An asparagine on a helix lies at the heart of the site considered here, on a putative membrane protein from Pontibacter. The binder is a nanobody (VHH), mutated in successive rounds, each starting from the best design so far, the incumbent. Binding has not been measured; all structures and outcomes are computational predictions.

Target sequence: MKRAKDLRWRLLLLFVPLAFLAACDDDDDDDIDLPRLTAQEFVQRAAASDMFEIQTGNMALQKSTMQEVRDFAQEIVTDHTASSQELMTLAQQKNLQVPTTLPQDKQAIVSRLDGKTGVPFDKDFADVQEEAHEDAVELYEQAVEDLDDAELRAFAQKTLPALRMHLDHARELDDMTDAL

Starting nanobody: EVQLVESGGGLVQAGGSLRLFCAASGFPVNLFPMAWLRQAPGKRREWVADINVSGSTNYADSVKDRFTISRDNAKNTVSLQMNSLKPEDTAIYFCARATGYKPRGDGWDEDPYTYWGQGTQVTVSS

The predicted pose of the binder on its target:
């Protein structure tokens, strides 16, 4: 919204004077300098998201005895494994690189969760899942808006409803585990 | 596409050692529980060892202290070091990817394994 309104409408105005361009260097710098999400960036971030969700979901299925945590973990492992396979197929068809390791910040979260058991694990897992799905929804919404590739854009659009449902479930789970 | 390829099998005398390898493609091996299973002639496939996503390992009683499962995330491989081999260890050994849903204590999920390799033959003589 902010980028579309500022970028398309203001491009005609930016052409007027060269000396004025130097004076306006500070104006709307974030809107002009923000790169569009590329297909390669989307694939890398979406694949990392799927890897993170699969790994932490499988961890929860091994560690948690709380049925609601286990039910949520099974849902995200199932759905993110399916979406990961579809994403990898699209990436291969388009000669895009798919990461095989988690980014350092995600690996740190995995290590933190692995060090916990019982209620402390359940609480941290739920909080992590809410935040991760907020980030995933934002990424996929940006993909629908920014991507030039029609097939990747369609994949993002098709996947968004499930991610939003996961986010709703993660919020409910976080409410339950906060009460523990 | 998910693919698992086992190697390292062969003929070995009792008391000897072998190391099996499983090369995985299409997924990182640290995201799923990974397992070794075996099938002896005329018997059902049986679980041998597994490694969970945290790296913790479990072993069947029949192989405990003789076999070691390990994972190399950089090479995307799972290995099974088999020491002090016995004739009853003769079997086709399979690498498998499990679902994350394996209840502790066994018996909750009858078949948690979703992908299998082709297997590698281990034969332990006299």
């Amino acid at each position: 919204m902010k980028r579309a309104k500022d970028l398309r409408w203001r491009l005609l105005l930016l052409f007027v004077p060269l000396a004025f361009l130097a004076a306006c260097d500070d104006d709307d710098d974030d809107d002009i300098d923000l790169p569009r999400l590329t297909a390669q960036e989307f694939v890398q971030r979406a694949a990392a998201s799927d890897m993170f969700e699969i790994q932490t979901g499988n961890m929860a299925l091994q560690k948690s005895t709380m049925q609601e945590v286990r039910d949520f973990a099974q849902e995200i492992v199932t759905d993110h494994t399916a979406s990961s396979q579809e994403l990898m197929t699209l990436a291969q068809q388009k000669n895009l690189q798919v990461p095989t390791t988690l980014p350092q910040d995600k690996q740190a979260i995995v290590s933190r969760l692995d060090g916990k058991t019982g209620v402390p694990f359940d609480k941290d897992f739920a909080d992590v899942q809410e935040e991760a799905h907020e980030d995933a929804v934002e990424l996929y919404e940006q993909a629908v808006e920014d991507l030039d590739d029609a097939e990747l854009r369609a994949f993002a659009q098709k996947t968004l409803p499930a991610l939003r449902m996961h986010l709703d479930h993660a919020r409910e789970l976080d409410d339950m585990t906060d009460a523990l | 596409e998910v693919q698992l390829v086992e190697s390292g099998g062969g003929l070995v005398q009792a008391g000897g050692s072998l190391r099996l390898f499983c090369a995985a493609s299409g997924f990182p091996v640290n995201l799923f529980p990974m397992a070794w299973l075996r099938q002896a002639p005329g018997k059902r496939r049986e679980w041998v060892a597994d490694i969970n996503v945290s790296g913790s390992t479990n072993y069947a009683d029949s192989v405990k202290d003789r076999f070691t499962i390990s994972r190399d995330n950089a090479k995307n491989t799972v290995s099974l070091q088999m020491n002090s081999l016995k004739p009853e260890d003769t079997a086709i050994y399979f690498c498998a990817r499990a679902t994350g849903y394996k209840p502790r204590g066994d018996g909750w999920d009858e078949d948690p394994y979703t992908y299998w390799g082709q297997g590698t033959q281990v034969t332990v003589s006299s």

Numbering is sequential along each chain and follows no antibody scheme. In the starting model, that asparagine, target N58, forms backbone hydrogen bonds with binder L31 and G100 and rests against binder P33. In CDR1, L31 also covers target M51 and Q55, and F32 meets target I54 and T81. In CDR2, N52 lies against target Q62, and V53 against target N58 and M59. In CDR3, W108 leans on target R70.

The first round makes K102->Y in CDR3, where the lysine only grazes target Q62. With this mutation, predicted binding is about unchanged, and the starting design remains the incumbent. The tyrosine finds no lasting contact, which suggests that neither side chain contributes much here.

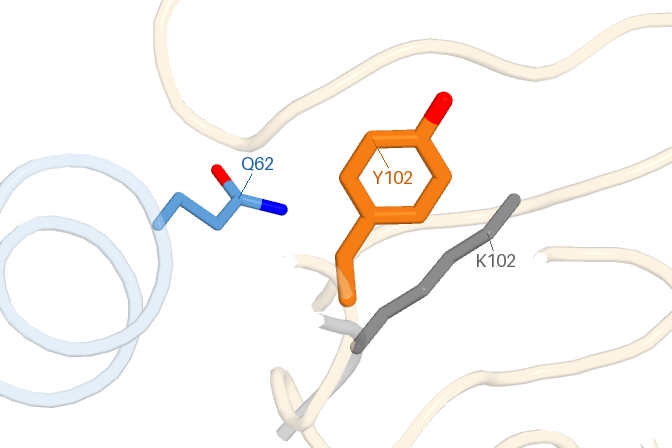
Binder K102->Y beside target Q62, with the old side chain in gray, the new one in orange and the target in blue. Dashes in these pictures mark polar contacts in a single prediction; a bond that most other predictions lack is treated as absent in the text.

Round 2 makes F32->Q, replacing the ring that rests on target I54 and T81. The computed result is far weaker binding, and the mutation is dropped. The model finds no reliable placement for the nanobody. A flexible, polar amide is probably a poor substitute for a broad nonpolar face against isoleucine and the threonine methyl group.

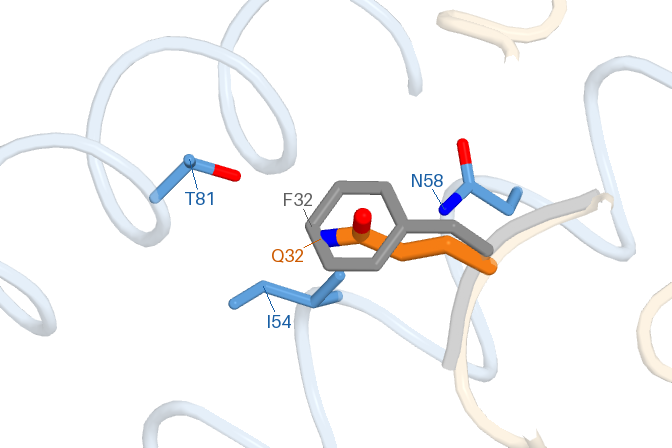
F32->Q laid onto the earlier design's pose, with target I54, N58 and T81.

Round 3 makes Y101->N in CDR3, where the tyrosine brushes target L61 and R70. The change seems to help predicted binding, and the variant becomes the incumbent. The asparagine lightly touches the same residues and also target Q62. A compact amide may fit more easily among these mostly polar neighbors, although such faint contacts explain little.

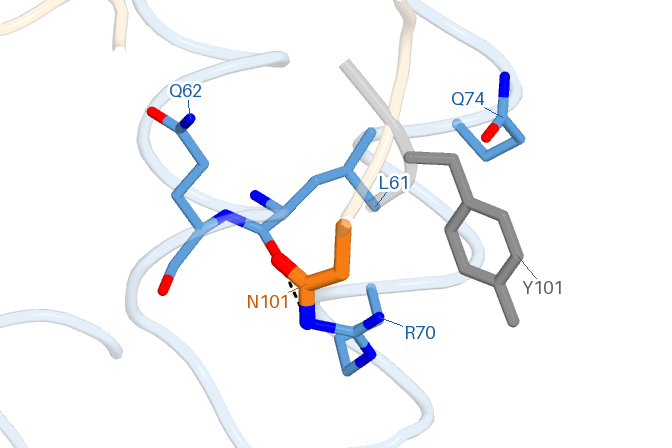
Y101->N with target L61, Q62, R70 and Q74.

Round 4 makes L31->I, at a leucine that now lies against target M51, I54 and Q55. Carrying it, the modelled complex appears more stable than the incumbent, so I31 is carried forward with N101. The isoleucine keeps the same partners and the backbone hydrogen bond to target N58. Its branch nearer the main chain may improve the fit or steady the loop, but the contacts alone do not show why it is favored.

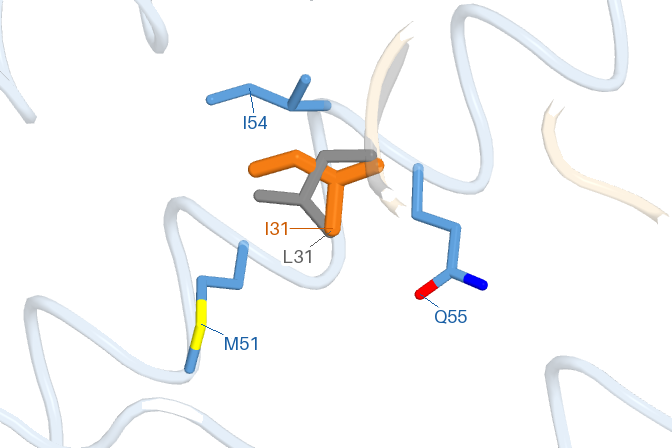
L31->I with target M51, I54 and Q55.

Round 5 combines N52->R with the reversion N101->Y. Binder N52 rests on target Q62, while N101 in the incumbent sits against target L61 and Q62 and hydrogen-bonds to R70. With both mutations, the complex is expected to form far less readily, and neither is kept. No dependable pose emerges. Since tyrosine was accommodated earlier, the long, charged arginine is a plausible cause, but it is not tested alone.

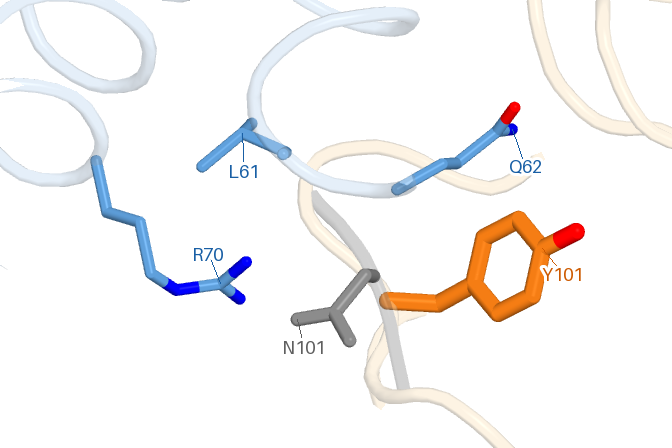
N101->Y with target L61, Q62 and R70.

Round 6 pairs I31->T with F32->L, altering the CDR1 residues that together cover target M51, I54, Q55 and T81. When both are applied, predicted binding weakens sharply, and the incumbent stands. The nanobody's position becomes uncertain. Both replacements offer less nonpolar surface and may leave this patch poorly covered, though their effects cannot be separated.

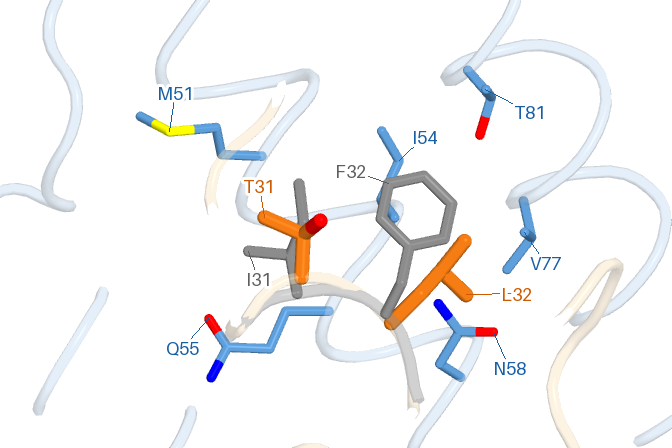
I31->T and F32->L laid onto the earlier pose, with target M51, I54, Q55, N58, V77 and T81.

Round 7 makes I31->F and Y115->R. The isoleucine sits on target M51, I54 and Q55, and the CDR3 tyrosine skims target Q85. Much weaker binding is computed for the pair, which is discarded. The model cannot settle on a bound arrangement. A rigid ring may be too bulky where leucine and isoleucine fit, but the added charge at 115 could also be responsible.

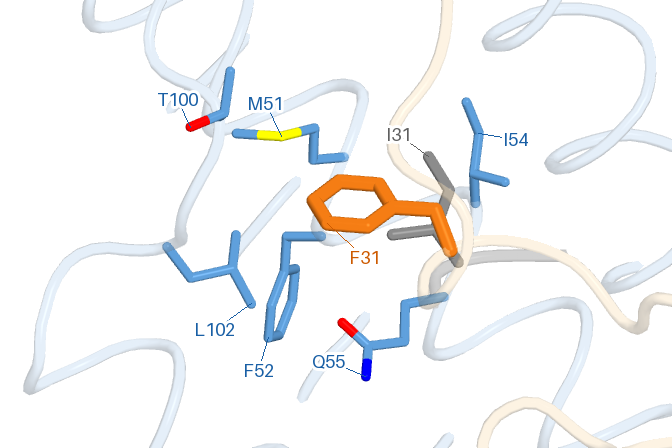
I31->F laid onto the earlier pose, with target M51, F52, I54, Q55, T100 and L102.

Round 8 makes N52->Q and W108->E, where the asparagine lies on target Q62 and the tryptophan now only grazes target R70. The changes seem to hurt predicted binding badly and are not retained. The glutamine still meets Q62, but the glutamate has no steady partner, the pose shifts, and binder V53 loses its contact with target N58. Either the longer amide or the loss of the large ring could have displaced the loops.

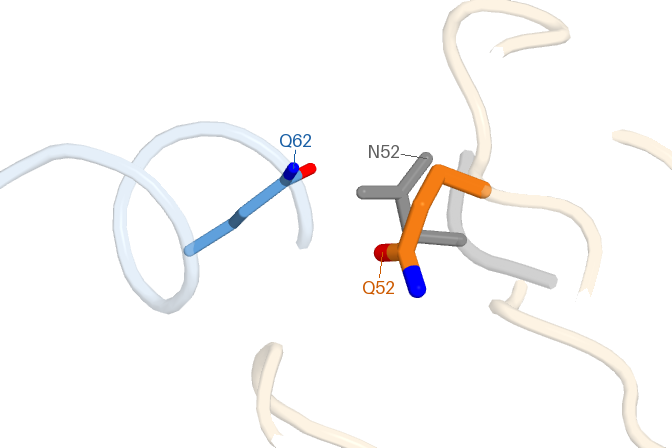
N52->Q with target Q62.

Round 9 makes D106->G at a CDR3 aspartate with no persistent target contact. The modelled complex appears about as stable as the incumbent, which stays in place. Glycine likewise makes no steady contact, so the acidic side chain is probably dispensable for the interface.

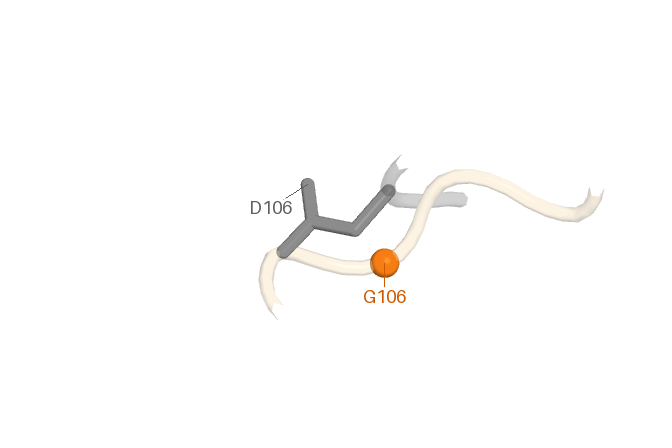
D106->G, with no target residue near enough to be drawn.

Round 10 combines P28->L and G100->L. The CDR1 proline rests on target M51, and the CDR3 glycine makes a backbone hydrogen bond to target N58. If the binder takes both, the complex is predicted to form far less readily, so they are set aside. No trustworthy pose remains. Losing proline may loosen CDR1, and a side chain at 100 may obstruct the backbone's approach to N58; either could suffice.

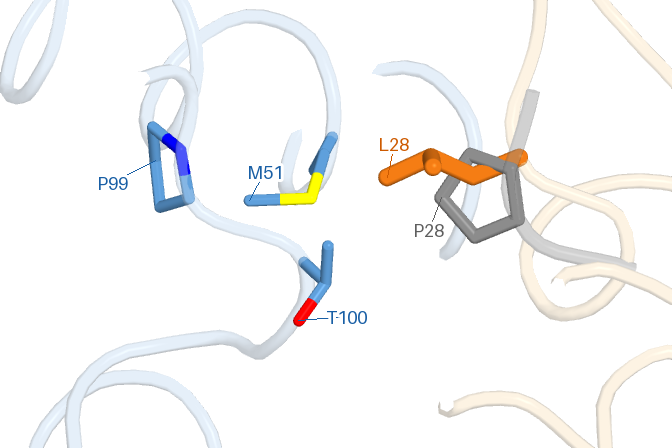
P28->L with target M51, P99 and T100.

Round 11 makes P33->S, at the CDR1 proline that lies against target N58. With serine in place, the predicted hold on the target weakens greatly, and proline is retained. The variant cannot be placed with confidence. Proline both restricts the backbone and presents a compact nonpolar ring, and a small, polar serine probably does neither job.

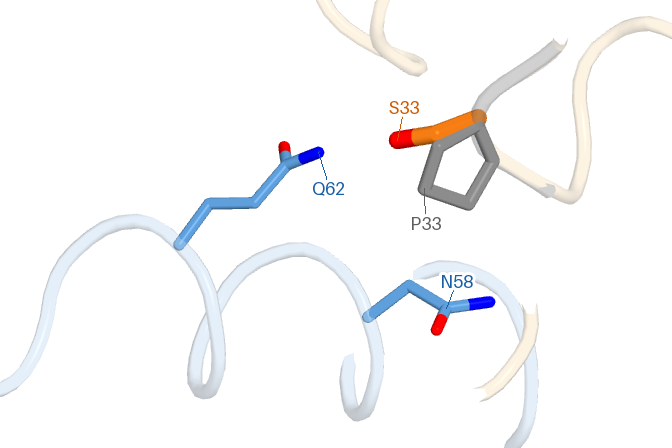
P33->S laid onto the earlier pose, with target N58 and Q62.

Round 12 makes S54->D in CDR2, where the serine lightly touches target D114. The calculation gives far weaker binding, and the incumbent is unchanged. There is no well-defined pose to inspect, but repulsion between the new carboxylate and that of D114 is a likely reason.

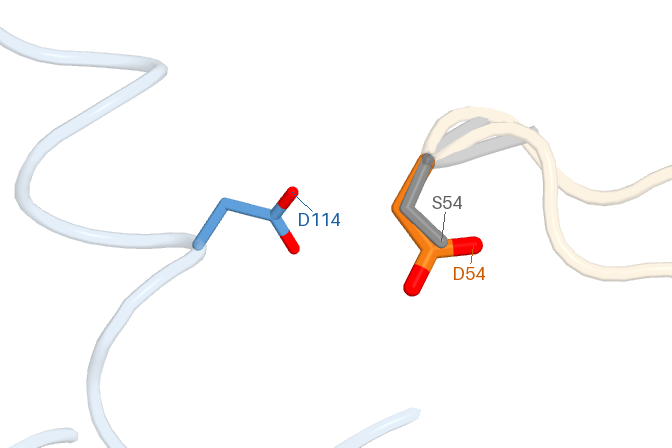
S54->D laid onto the earlier pose, with target D114.

Round 13 makes P33->A and G100->N. Both original residues engage target N58, the proline by packing and the glycine through its backbone. The pair seems to do severe harm to predicted binding and is rejected. The binding geometry is left unresolved. This agrees with the other substitutions at these positions and suggests a close fit around N58, without showing which mutation matters more.

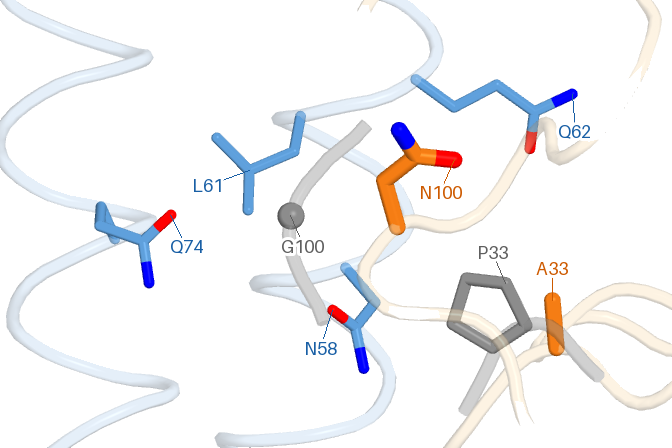
G100->N and P33->A with target N58, L61, Q62 and Q74.

Round 14 makes F32->E and N101->D. The phenylalanine covers target I54 and T81, while the asparagine meets target L61 and Q62 and hydrogen-bonds to R70. Carrying both acids, the modelled complex appears far less stable than the incumbent, which is kept. No credible placement is found. Aspartate might in principle pair with R70, but burying a charge in place of the ring could outweigh that; the separate effects are unknown.

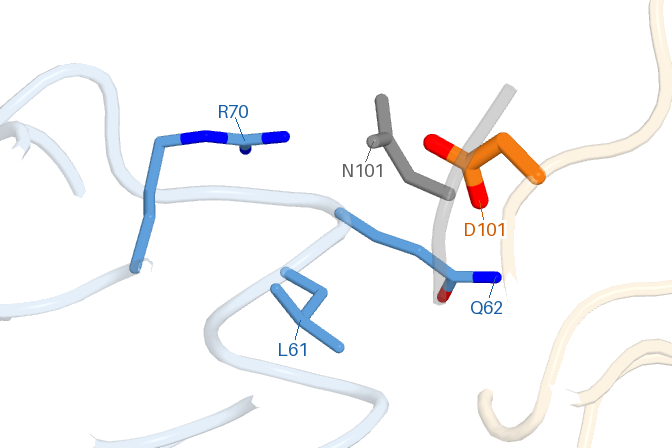
N101->D laid onto the earlier pose, with target L61, Q62 and R70.

Round 15 combines F32->I, again at the ring on target I54 and T81, with R97->L, at a CDR3 arginine that brushes target T81 and Q85. After these mutations the complex is expected to form much less readily, and both are dropped. The model gives no reliable pose. Nonpolar character alone may not be enough at 32, although removing the arginine could equally have disturbed the base of CDR3.

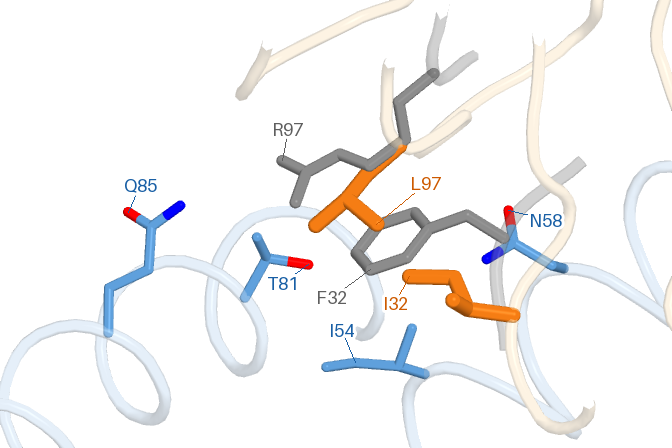
F32->I and R97->L with target I54, N58, T81 and Q85.

Round 16 makes N30->T in CDR1, where the asparagine just reaches target Q55. When it is applied, predicted binding persists about unchanged, and the incumbent stands. Threonine touches Q55 just as lightly, so this peripheral position appears to accept either small polar residue.

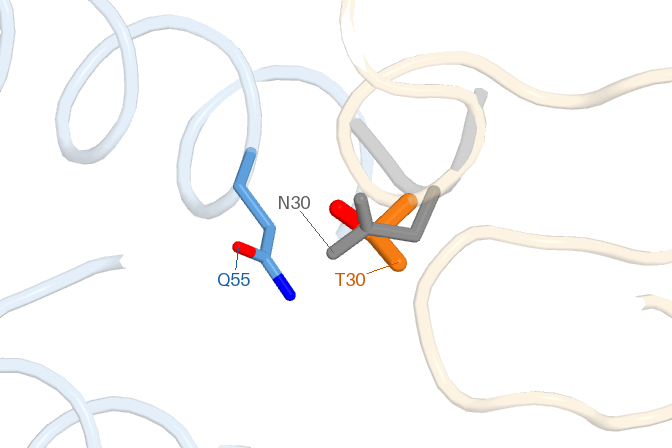
N30->T with target Q55.

Round 17 makes S54->P, returning to the CDR2 serine beside target D114. Far weaker binding is computed, and serine stays. The nanobody has no dependable position on the target. Proline adds no charge, so repulsion cannot explain both results at 54. Like aspartate, however, it removes a hydroxyl that could donate a hydrogen bond to D114, and it may also distort the turn.

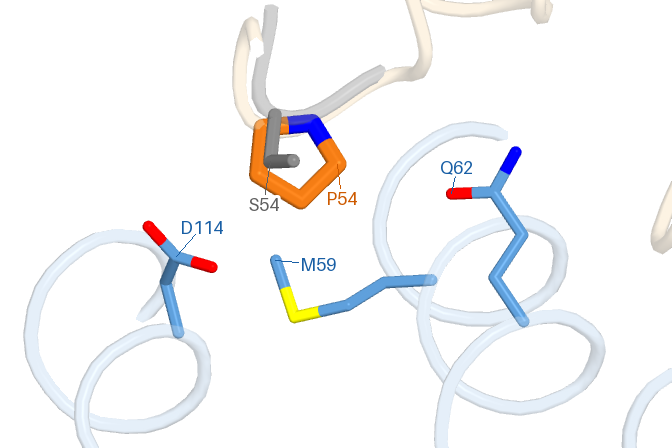
S54->P with target M59, Q62 and D114.

Round 18 makes S56->K in CDR2 and Y113->G in CDR3, where neither original residue has a steady target contact. Together the changes seem to help predicted binding, and the variant becomes the incumbent. Neither new residue makes a steady contact, so direct interactions do not explain the gain. Longer-range electrostatics or altered loop shape may contribute, and neither mutation can be credited alone.

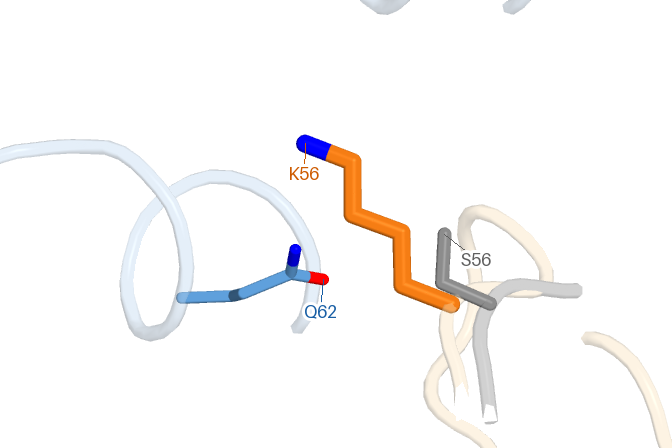
S56->K with target Q62.

This last incumbent is the best design overall, carrying L31->I, S56->K, Y101->N and Y113->G. It is predicted to bind far better than the starting nanobody, and its interface is modelled with confidence.

Final nanobody: EVQLVESGGGLVQAGGSLRLFCAASGFPVNIFPMAWLRQAPGKRREWVADINVSGKTNYADSVKDRFTISRDNAKNTVSLQMNSLKPEDTAIYFCARATGNKPRGDGWDEDPGTYWGQGTQVTVSS

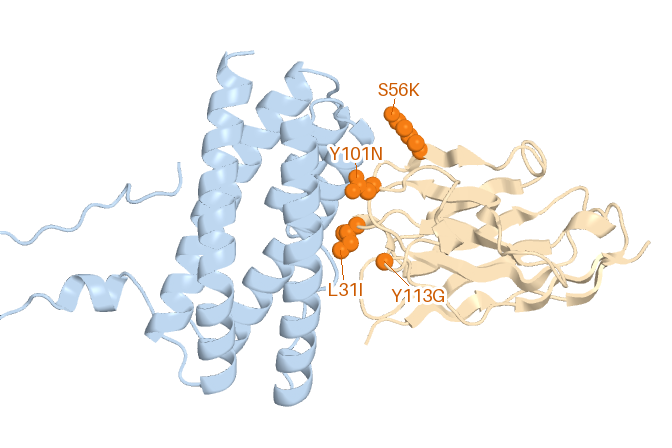
The whole final complex, with the target in pale blue, the binder in pale orange and side chains that differ from the start as orange spheres.

The predictions favor a binder that fits closely around target N58. Binder I31 and G100 hydrogen-bond to it through the backbone, P33 lies against it, and V53 spans it and target M59. Proline is preferred over serine at 33, and glycine is the prudent choice at 100, although its replacements come only alongside other mutations. The neighboring surface of target M51, I54, Q55 and T81 calls for nonpolar cover, supplied by binder P28, I31 and F32. Isoleucine is favored over leucine at 31, and every variant lacking the aromatic ring at 32 fares far worse.

Around this core, the predictions favor small, neutral side chains that can form hydrogen bonds. In the final model, binder N52 bonds to target Q62, binder S54 to target D114, and binder N101 to target Q74 while resting on L61; the partner of N101 varies between models and is less certain. K56 and G113 are favored as a pair, while the mutations tried at 30, 102 and 106 make little difference. The clearest things to avoid are a polar replacement for F32, loss of the proline at 33, and an acid or proline at 54. On the weaker evidence of paired mutations, the predictions also argue against larger side chains at 31, 52 and 100.